The site on the CRM domain-containing protein posed a mixed chemical problem. Its largely helical surface placed a shallow patch of leucine and alanine side chains among carboxylates, a histidine and an arginine. A binder had to cover the nonpolar patch while leaving the polar groups either paired or in water.

Target sequence: MLSREKKSLRQIAHHLDSVILVGDQGVTSGVELETERALKDHELIKVKISISDREARDLAAHALAATCHAEIVQRIGRVFVFYRENPKANPKLSNVKRFA

Starting antibody Fv: VH: QVQLVQSGGEVKKPGASVKVSCKASGYTFTNFNISWVRQAPGQGLEWMGWINPNNGNTNYEQKFQGRVTMTTDTSTGTAYMELRSLTSDDTAVYYCARDYKVLKNYILSAGMGVWGQGTTVTVSS VL: DIQLTQSPDSLAVSLGERATINCKSSQSLLESKFNKNFLAWYQQKPGQPPKLLIYWADIRLSGVPDRFSGSGSGTDFTLTISSLQAEDVAVYYCQQLYSSSYTFGGGTKVDIK

Folding the sequences together gives this model.
């Protein structure tokens, strides 16, 4: 993804609330399924990862993004901005299309 | 805060065995594999195998099959590596390292992000 | 068995200049299911354990300076230090974690010219 495209996505994401919470149990099958649904609908989402171990938190974020085929476009503390394009996304649900 | 602390150095005779301990702290021990890596003097890194503390499964490098046993004690958060039938070629620094295993559907190894301080094993007559 | 060949064996680079280290794999390290290359880069200073810098070929571990970057895909990988600092004098290793046997490259020693 180009640096200019990431800047545009970060500006949109600034106004979003976290929709996925990853707790001390890490990346469970429930978290994976919920993240997949959120990316399919919204394309651009915030994921909050409350794992206290910084290395485990960063690895959990990247593992979740990899399994969901998403890109991490920003990190702010424990919040990670995930992006996955869905050309068939409903324009009323897609954060990229509805906030463009 | 995440730490792996290894047992002290050892001097062994050929034919003996050595058992190195690796005490983990600061994280949930069963969430990550432990790899063992050694380094002979002036040489590169050699991966020996890993153990999954959650289920006790091991994967040993072929060179060490039959000579190495990796175990864990989940009640103390401690990993162990035992190497048998030592020769002078086994003189090395032995490291434990935390490997990453988070996704339930896949073993995703990202590498070894946390290392013990190393344990020097010297095998001499 | 996957073999990793690092080049060069050693290099000397002036302070503030770019250092480039290559790692070539005998087989592709690309896991198509995740579209990720299972290759890591480590830094090791004398008397210390190795330190992970980069995983999955291009993801920098938290706390690693921005001057370190990884690139490449398939069989050819590069570690770049964009502006060499005195504390970067070390031996650098690549490691593949694609196969069941996690092999290391032979190492590249980086010194100041």
């Amino acid at each position: 993804m180009l640096s200019r495209e990431k800047k545009s996505l970060r500006q949109i994401a600034h106004h979003l609330d976290s929709v996925i919470l990853v707790g001390d149990q890490g990346v469970t099958s429930g978290v994976e399924l919920e993240t997949e649904r959120a990316l399919k609908d919204h394309e651009l989402i915030k994921v909050k990862i409350s794992i206290s171990d910084r290395e485990a938190r960063d690895l959990a974020a990247h593992a979740l993004a990899a399994t969901c085929h998403a890109e991490i476009v920003q990190r702010i503390g424990r919040v990670f901005v995930f992006y996955r394009e869905n050309p068939k996304a409903n324009p009323k649900l897609s954060n990229v299309k509805r906030f463009a | 805060q995440v730490q792996l602390v290894q047992s002290g150095g050892e001097v062994k005779k050929p034919g003996a065995s050595v058992k190195v301990s690796c005490k983990a702290s600061g994280y949930t021990f069963t969430n990550f594999n432990i790899s063992w890596v050694r380094q002979a003097p002036g040489q590169g890194l050699e991966w020996m195998g890993w153990i999954n503390p959650n289920n006790g499964n091991t994967n040993y490098e072929q060179k060490f099959q039959g000579r190495v046993t990796m175990t864990t004690d989940t009640s103390t958060g401690t990993a162990y590596m035992e190497l048998r039938s030592l020769t002078s070629d086994d003189t090395a620094v032995y490291y434990c390292a935390r490997d990453y295993k988070v996704l339930k559907n896949y073993i995703l190894s990202a590498g070894m992000g946390v290392w013990g301080q190393g344990t020097t094993v010297t095998v001499s007559s | 068995d996957i073999q990793l060949t690092q080049s060069p064996d050693s290099l000397a680079v002036s302070l503030g200049e770019r250092a480039t280290i290559n790692c070539k794999s005998s087989q592709s390290l690309l896991e198509s299911k995740f579209n990720k290359n299972f290759l890591a880069w480590y830094q090791q200073k004398p008397g210390q354990p190795p330190k992970l810098l980069i995983y999955w070929a291009d993801i920098r571990l938290s706390g690693v300076p921005d001057r370190f970057s990884g690139s490449g895909s398939g069989t050819d990988f590069t570690l770049t230090i964009s502006s060499l600092q005195a504390e970067d004098v070390a031996v650098y290793y690549c490691q593949q974690l694609y196969s069941s046997s996690y092999t290391f490259g032979g190492g590249t020693k980086v010194d100041i010219k």

Binder residues carry the prefix H: (heavy chain) or L: (light chain), target residues carry none, and numbering is sequential along each chain. All structures and effects on binding were computed rather than measured. Each trial was compared with the reference, the best design up to that point.

## Trial 1: H:Y100→W

Once H:Y100→W was introduced in CDR-H3, predicted binding was about the same, and the substitution was not kept. Tryptophan lay against L59 as tyrosine had, while H:V102 lost its contact with V27. Either aromatic ring appeared sufficient to cover the leucine.

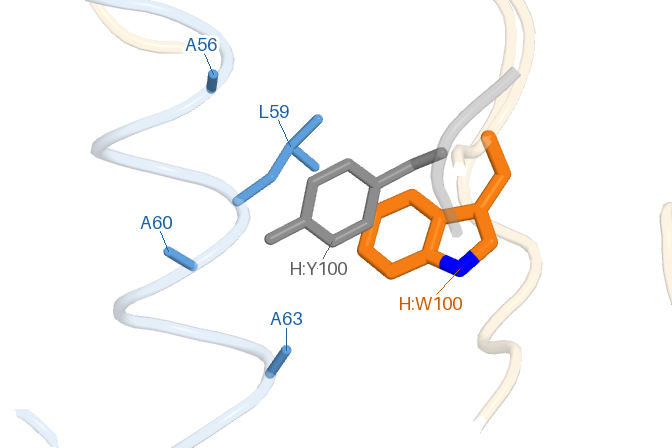
H:Y100→W, with the old side chain in gray, the new one in orange and target residues A56, L59, A60 and A63 in blue. Dashes in these pictures mark polar contacts in a single prediction; the text goes by what most predictions agree on, which may be fewer bonds.

## Trial 2: L:S62→T

The CDR-L2 variant L:S62→T was predicted to roughly keep the affinity of the reference, which stayed unchanged. Threonine, also a small alcohol, preserved the contact with R54 and the hydrogen bond to D58. It added a hydrogen bond to R75, possibly offset by the loss of packing between H:F32 and A56.

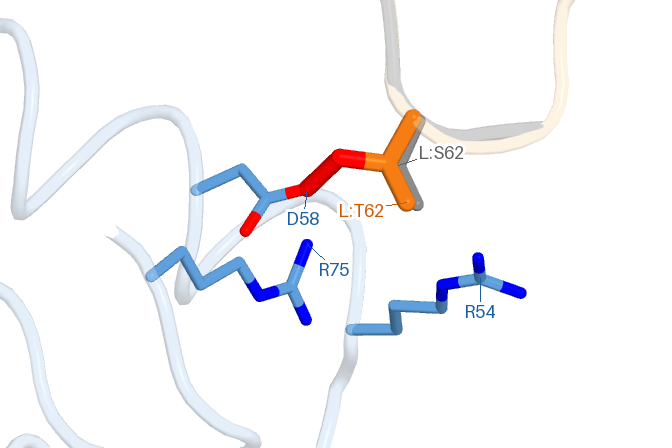
L:S62→T with R54, D58 and R75.

## Trial 3: CDR-H3, CDR-L1 and CDR-L2

For H:Y106→M, L:F34→E, L:K36→R and L:I59→R together, modelled binding was far looser, and none was kept. In the reference, L:F34, L:K36 and L:I59 rested on T67, A66 and H62, respectively, and H:Y106 grazed T67. The variant could not be placed reliably, so its contacts offered no explanation.

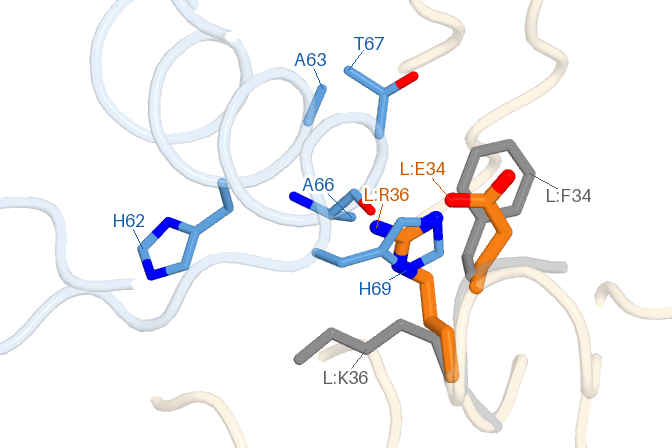
L:F34→E and L:K36→R, laid onto the reference pose, with H62, A66, T67 and H69.

## Trial 4: CDR-H1 and CDR-H3

With H:F32→Y, H:L103→R, H:K104→Q and H:G113→K in place, the binder was predicted to bind far worse and was discarded. H:F32 had covered A56 and H:L103 had met V27 and T67, whereas H:K104 and H:G113 only brushed E32 and E55. Exchanging a packed leucine for a charge may have hurt, but the new pose was uncertain and no substitution was isolated.

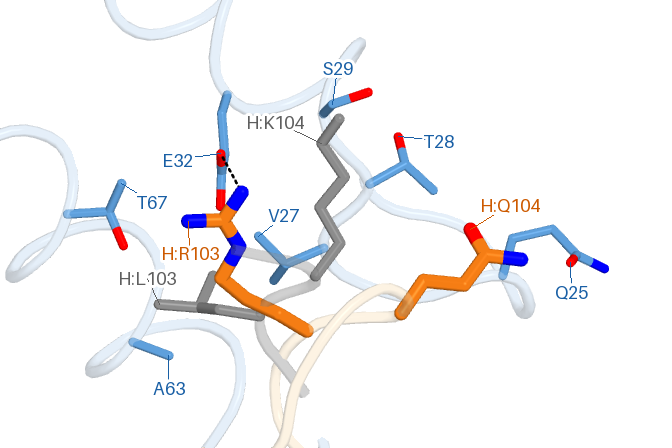
H:L103→R and H:K104→Q with V27, E32 and T67.

## Trial 5: H:R98→Y

The binder carrying H:R98→Y underperformed the reference in predicted binding and was not kept. At the base of CDR-H3, arginine had formed salt bridges with D53 and E55. No dependable pose emerged for the variant, but a neutral tyrosine cannot make these ion pairs, which probably explained the loss.

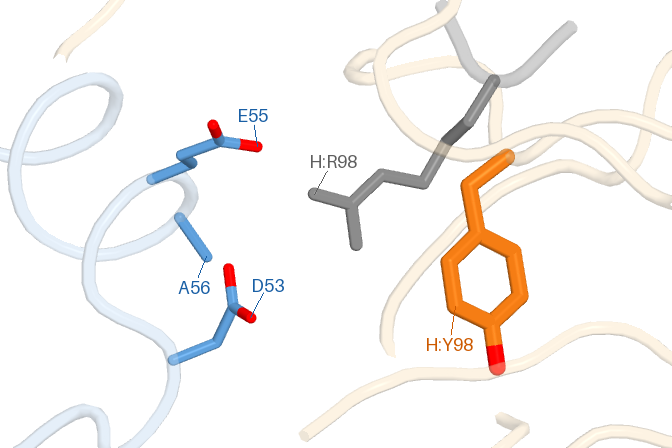
H:R98→Y with D53, E55 and A56.

## Trial 6: H:R98→K

Once H:R98→K was introduced, the Fv became a weaker predicted binder, so arginine stayed. The pose was again unresolved. Because lysine retains the positive charge, the result suggested that bridging D53 and E55 also depended on the broad, planar guanidinium group and its several hydrogen-bond donors.

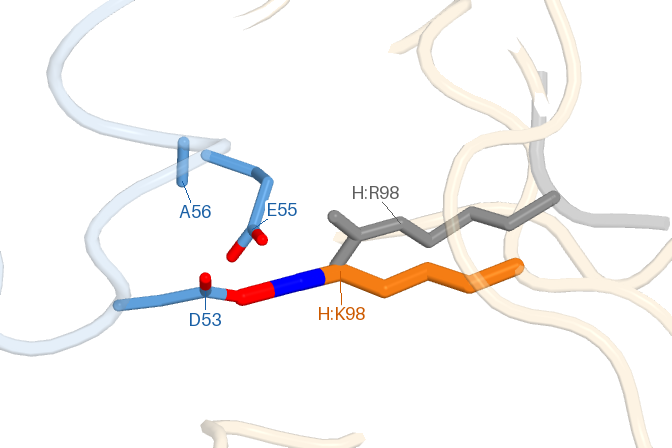
H:R98→K with D53, E55 and A56.

## Trial 7: H:G113→R

The CDR-H3 variant H:G113→R was predicted to lose affinity and was set aside. Glycine had made only marginal contact with E55, and the variant had no trustworthy pose. Although arginine complements a carboxylate in charge, the loop may have needed the small size or backbone freedom of glycine.

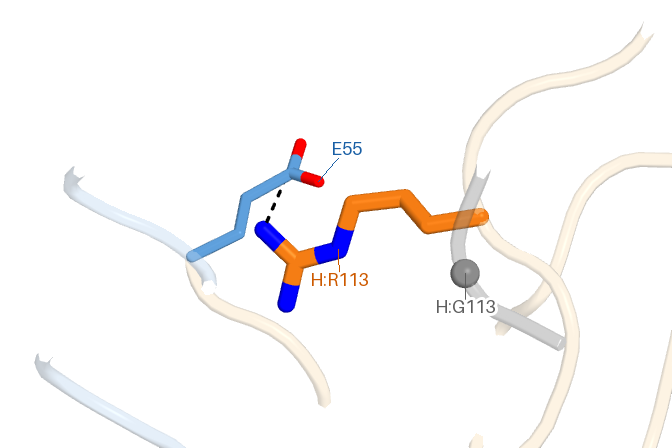
H:G113→R with E55.

## Trial 8: L:Y55→F

For the framework substitution L:Y55→F, modelled binding was tighter, and the variant became the reference. Phenylalanine kept the ring against L59 and H62 but gave up the hydrogen bond to H62. That bond may not have repaid the cost of removing the tyrosine hydroxyl from water, although the contacts alone did not explain the gain.

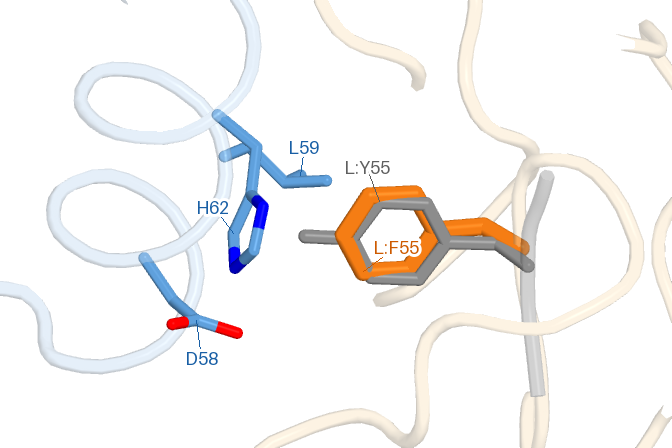
L:Y55→F with D58, L59 and H62.

## Trial 9: H:Y100→R

With H:Y100→R in place, the binder was expected to bind worse, and tyrosine was retained. In the new reference its ring covered L59 and A63, whereas arginine found no stable partner. H:N31, H:F32 and L:F34 also lost contacts, despite gains elsewhere at T67 and D58. Together with the tolerance of tryptophan, this suggested that the nonpolar patch preferred an aromatic ring to a charge.

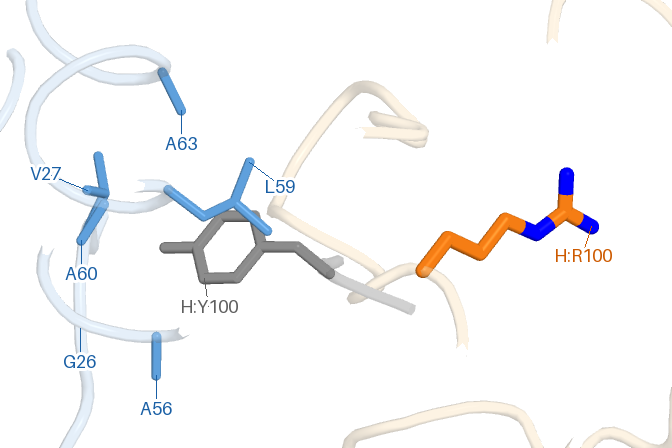
H:Y100→R with A56, L59, A60 and A63.

## Trial 10: CDR-H3 and CDR-L2

The binder carrying H:V102→S, H:K104→S, H:A110→F and L:L61→Y outperformed the reference in predicted binding, and all four substitutions were carried forward. H:A110 had scarcely reached L59, but phenylalanine spread across L59, H62 and A63. H:S104 hydrogen-bonded to E32, which lysine had only skimmed, and L:Y61 added a hydrogen bond to E55 while preserving the packing there.

H:S102 gave up the valine's contact with A63, and packing of L:W56 on A63 and of L:S62 on R54 was also lost. Fuller coverage of the helix and new donors for the carboxylates plausibly outweighed these losses, but the individual contributions could not be separated.

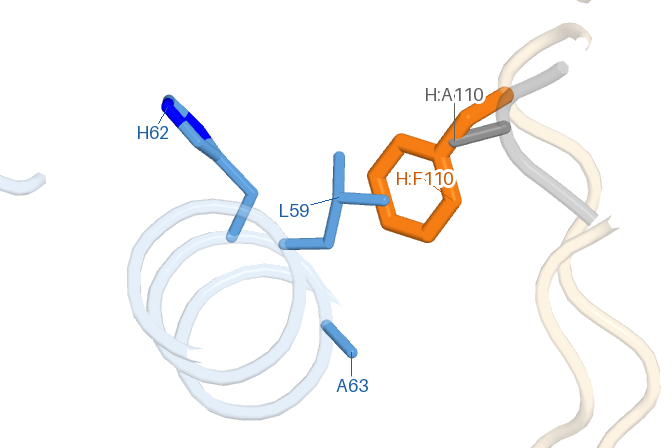
H:A110→F with L59, H62 and A63.

## Trial 11: H:Y106→T

Once H:Y106→T was introduced in CDR-H3, the Fv became a tighter predicted binder and the new reference. Tyrosine had leaned against E32 and T67. Threonine kept the T67 contact and hydrogen-bonded to E32, probably a better match for a carboxylate than packing alone. The gain came even though H:N31 lost its hydrogen bond to the D24 backbone and H:Y100 left A63.

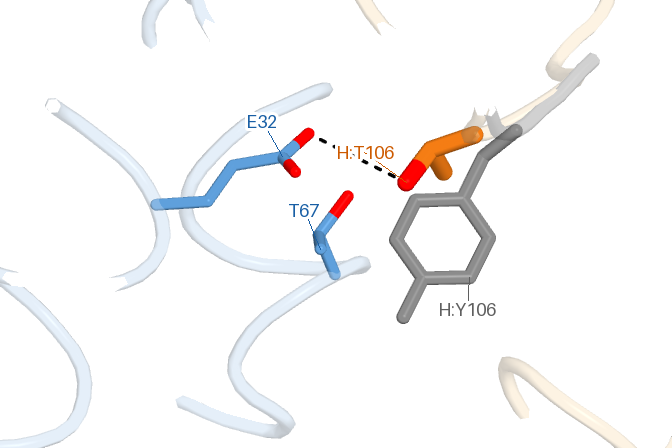
H:Y106→T with E32 and T67.

## Trial 12: H:F110→Y

The H:F110→Y variant was predicted to suffer a large loss of affinity and was dropped. Tyrosine hydrogen-bonded to the backbone at L59 and A63 and still lay against L59, but the packing on H62 and A63 disappeared. H:T106 also lost both E32 and T67. Accommodating a hydroxyl against the helix apparently disturbed both the ring and the surrounding loop.

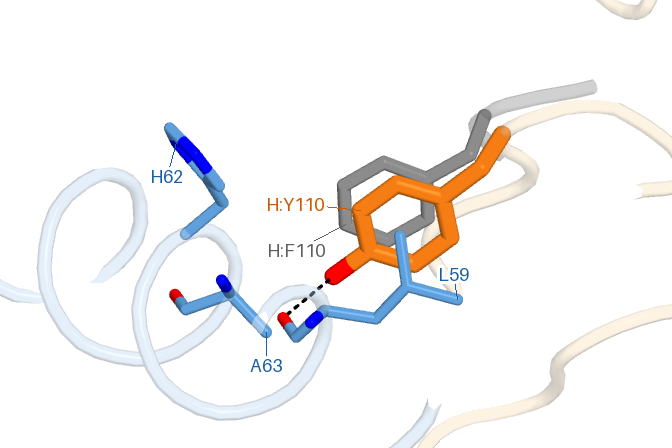
H:F110→Y with L59, H62 and A63.

## Trial 13: L:W56→Y

For L:W56→Y in CDR-L2, computed binding was looser, and tryptophan stayed. The indole had spanned H62 and A66, whereas tyrosine reached only A66. L:F34 also lost A66, although H:N31 regained its bond to the D24 backbone. The larger ring system seemed necessary to span adjacent helical turns.

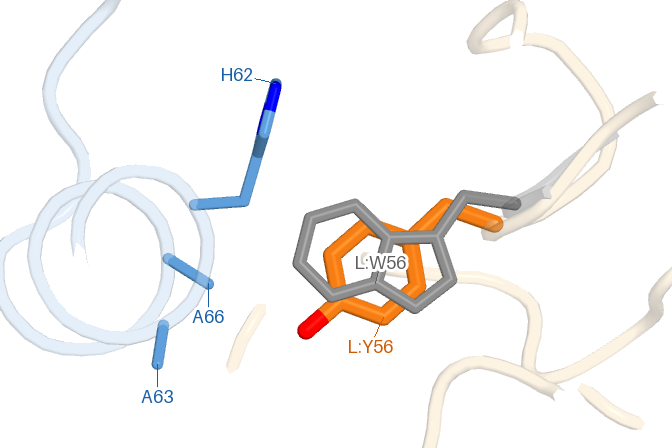
L:W56→Y with H62, A63 and A66.

## Trial 14: CDR-H1, CDR-H3 and CDR-L2

With H:Y27→Q, H:R98→K, H:V114→I and L:S62→D in place, predicted binding was far worse, and the reference stood. H:Q27 hydrogen-bonded to S52 and H:I114 packed against E55, both from previously peripheral positions, but H:K98 held neither salt bridge. L:D62 replaced a hydrogen bond to R54 with a salt bridge, yet sat near the like charge of D58. H:F32, H:T106 and H:F110 also lost packing. The lysine, already unfavorable alone, was a likely contributor.

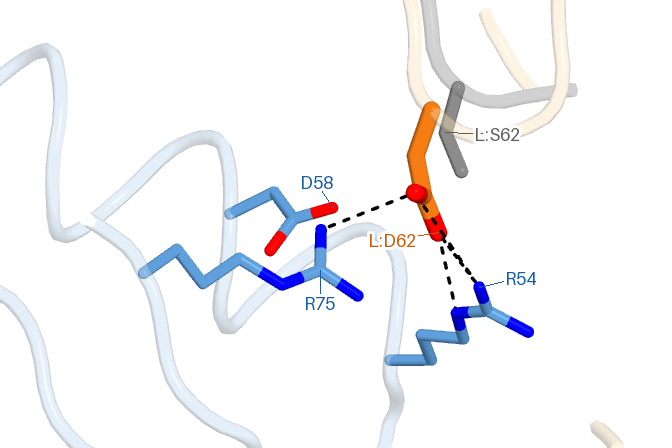
L:S62→D with R54, D58 and R75.

## Trial 15: L:F55→P

The binder carrying L:F55→P fell far below the reference in predicted binding and was rejected. Proline did not maintain the contact with H62. In CDR-H3, H:T106 left T67 and H:F110 left A63, while H:N105 gained a hydrogen bond to S29. Besides removing the aromatic ring, proline may have strained the framework supporting the loops.

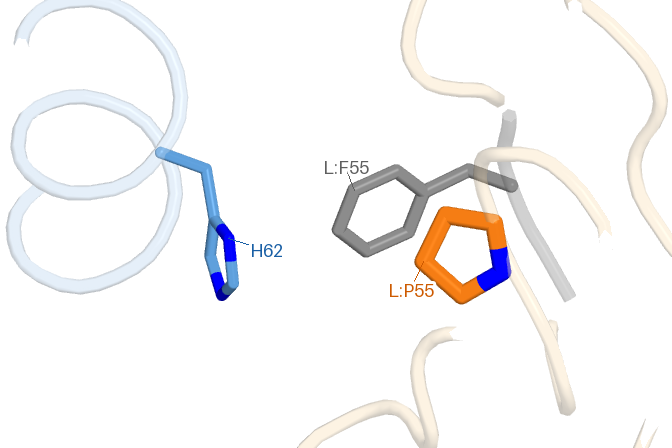
L:F55→P with H62.

## Trial 16: CDR-H1 and the end of CDR-H3

Once H:Y27→V, H:F32→L, H:G113→N and H:V114→A were introduced, modelled binding became far weaker, and none was kept. H:V27 stayed at the fringe of D53, H:L32 lost A56, and H:A114 had no lasting contact. The pose shifted, bringing H:N113 and L:Y61 onto L59 while separating H:T106 from E32 and T67 and H:F110 from H62. The loss probably reflected this rearrangement, which could not be assigned to one substitution.

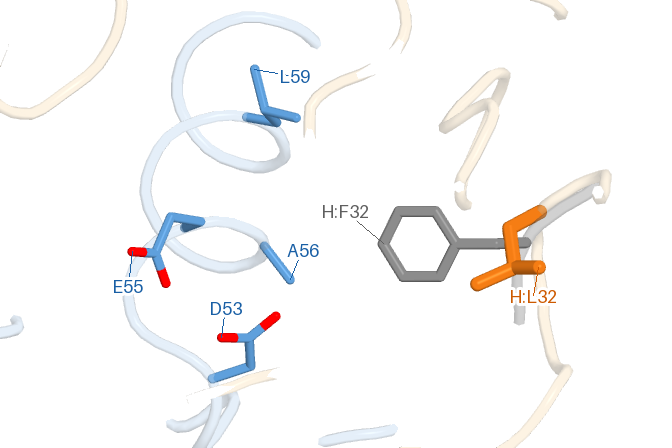
H:F32→L with D53, E55, A56 and L59.

## Trial 17: CDR-H3 and CDR-L2

The variant combining H:N105→T, H:G113→H, L:I59→Q and L:S62→D was predicted to lose affinity and was not adopted. H:T105 lacked a steady partner, H:H113 packed against E55 and L59, and L:Q59 met H62. L:D62 exchanged the hydrogen bond to R54 for contact with D58 and a salt bridge to R75.

Other contacts formed around E55, but its salt bridge with H:R98 broke, as did the hydrogen bond from H:T106 to E32. The added contacts apparently did not compensate for these polar interactions.

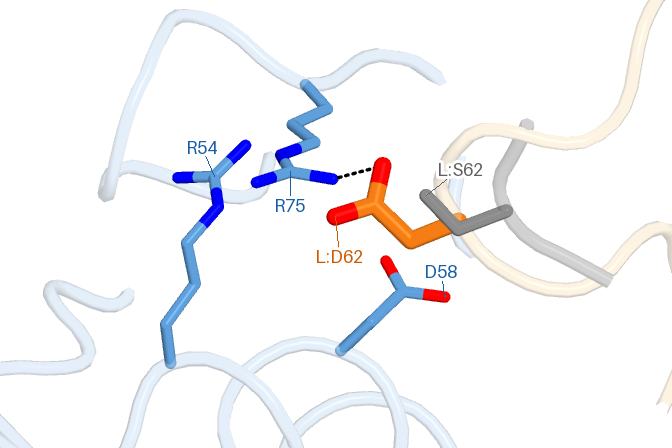
L:S62→D with R54, D58 and R75.

## Trial 18: H:L108→S

For H:L108→S in CDR-H3, predicted binding was looser, and leucine was retained. Serine lost the contact with A63, although H:I107 picked up that residue, H:Y100 reached A60 and H:L103 reached Q25. A small polar side chain was probably a poor replacement for leucine over the alanine methyl group.

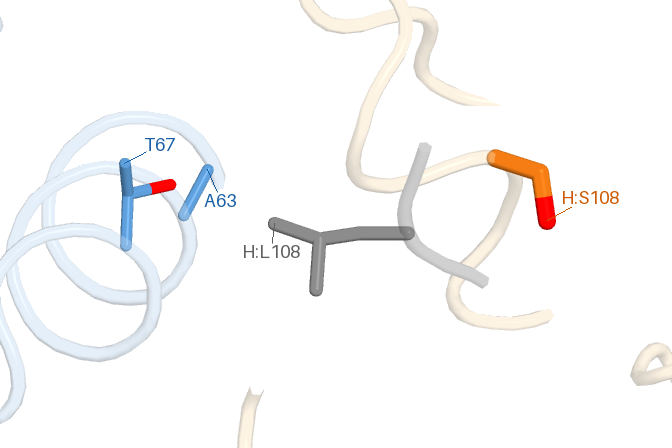
H:L108→S with A63 and T67.

## Final design

The best design was the reference established in trial 11, carrying H:V102→S, H:K104→S, H:Y106→T, H:A110→F, L:Y55→F and L:L61→Y. It was predicted to bind far better than the starting Fv, and its interface was modelled with confidence.

Final sequence: VH: QVQLVQSGGEVKKPGASVKVSCKASGYTFTNFNISWVRQAPGQGLEWMGWINPNNGNTNYEQKFQGRVTMTTDTSTGTAYMELRSLTSDDTAVYYCARDYKSLSNTILSFGMGVWGQGTTVTVSS VL: DIQLTQSPDSLAVSLGERATINCKSSQSLLESKFNKNFLAWYQQKPGQPPKLLIFWADIRYSGVPDRFSGSGSGTDFTLTISSLQAEDVAVYYCQQLYSSSYTFGGGTKVDIK

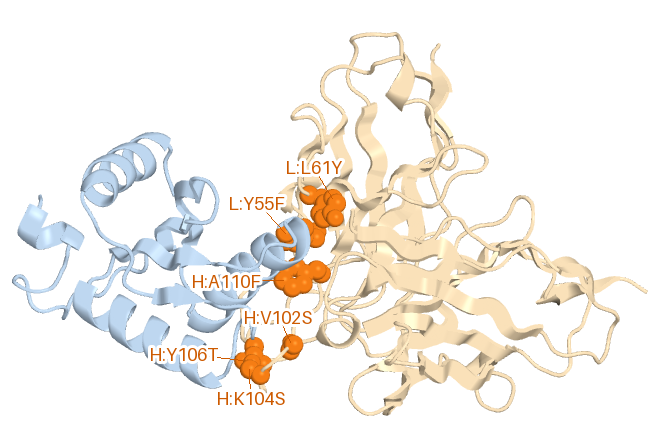
The final complex, with the target in pale blue, the binder in pale orange and the substituted side chains as orange spheres.

## What the target favored

The predictions favored aromatic and aliphatic cover along the helical face from A56 to T67. H:F32 lay on A56, H:Y100 on L59, H:L108 on A63 and H:F110 across L59, H62 and A63, while L:F55, L:W56 and L:F34 extended the cover from H62 to T67. Tyrosine and tryptophan both served at H:100, but tryptophan was preferred to tyrosine at L:56, and phenylalanine to tyrosine at H:110 and L:55.

At the acidic rim, the predictions favored arginine at H:98 for D53 and E55, and threonine at H:106 for E32. The hydroxyls of H:S104 and L:Y61 also paired with E32 and E55, though their benefit was seen only in combination. Serine or threonine suited L:62, beside R54.

The changes to avoid, by prediction, were replacing H:R98 even with lysine, or placing arginine at H:100, serine at H:108 or proline at L:55. Every variant that replaced H:G113 also fared worse, although only arginine was tested alone. Extra hydrogen bonds were no advantage where they came at the expense of the aromatic packing by H:F110.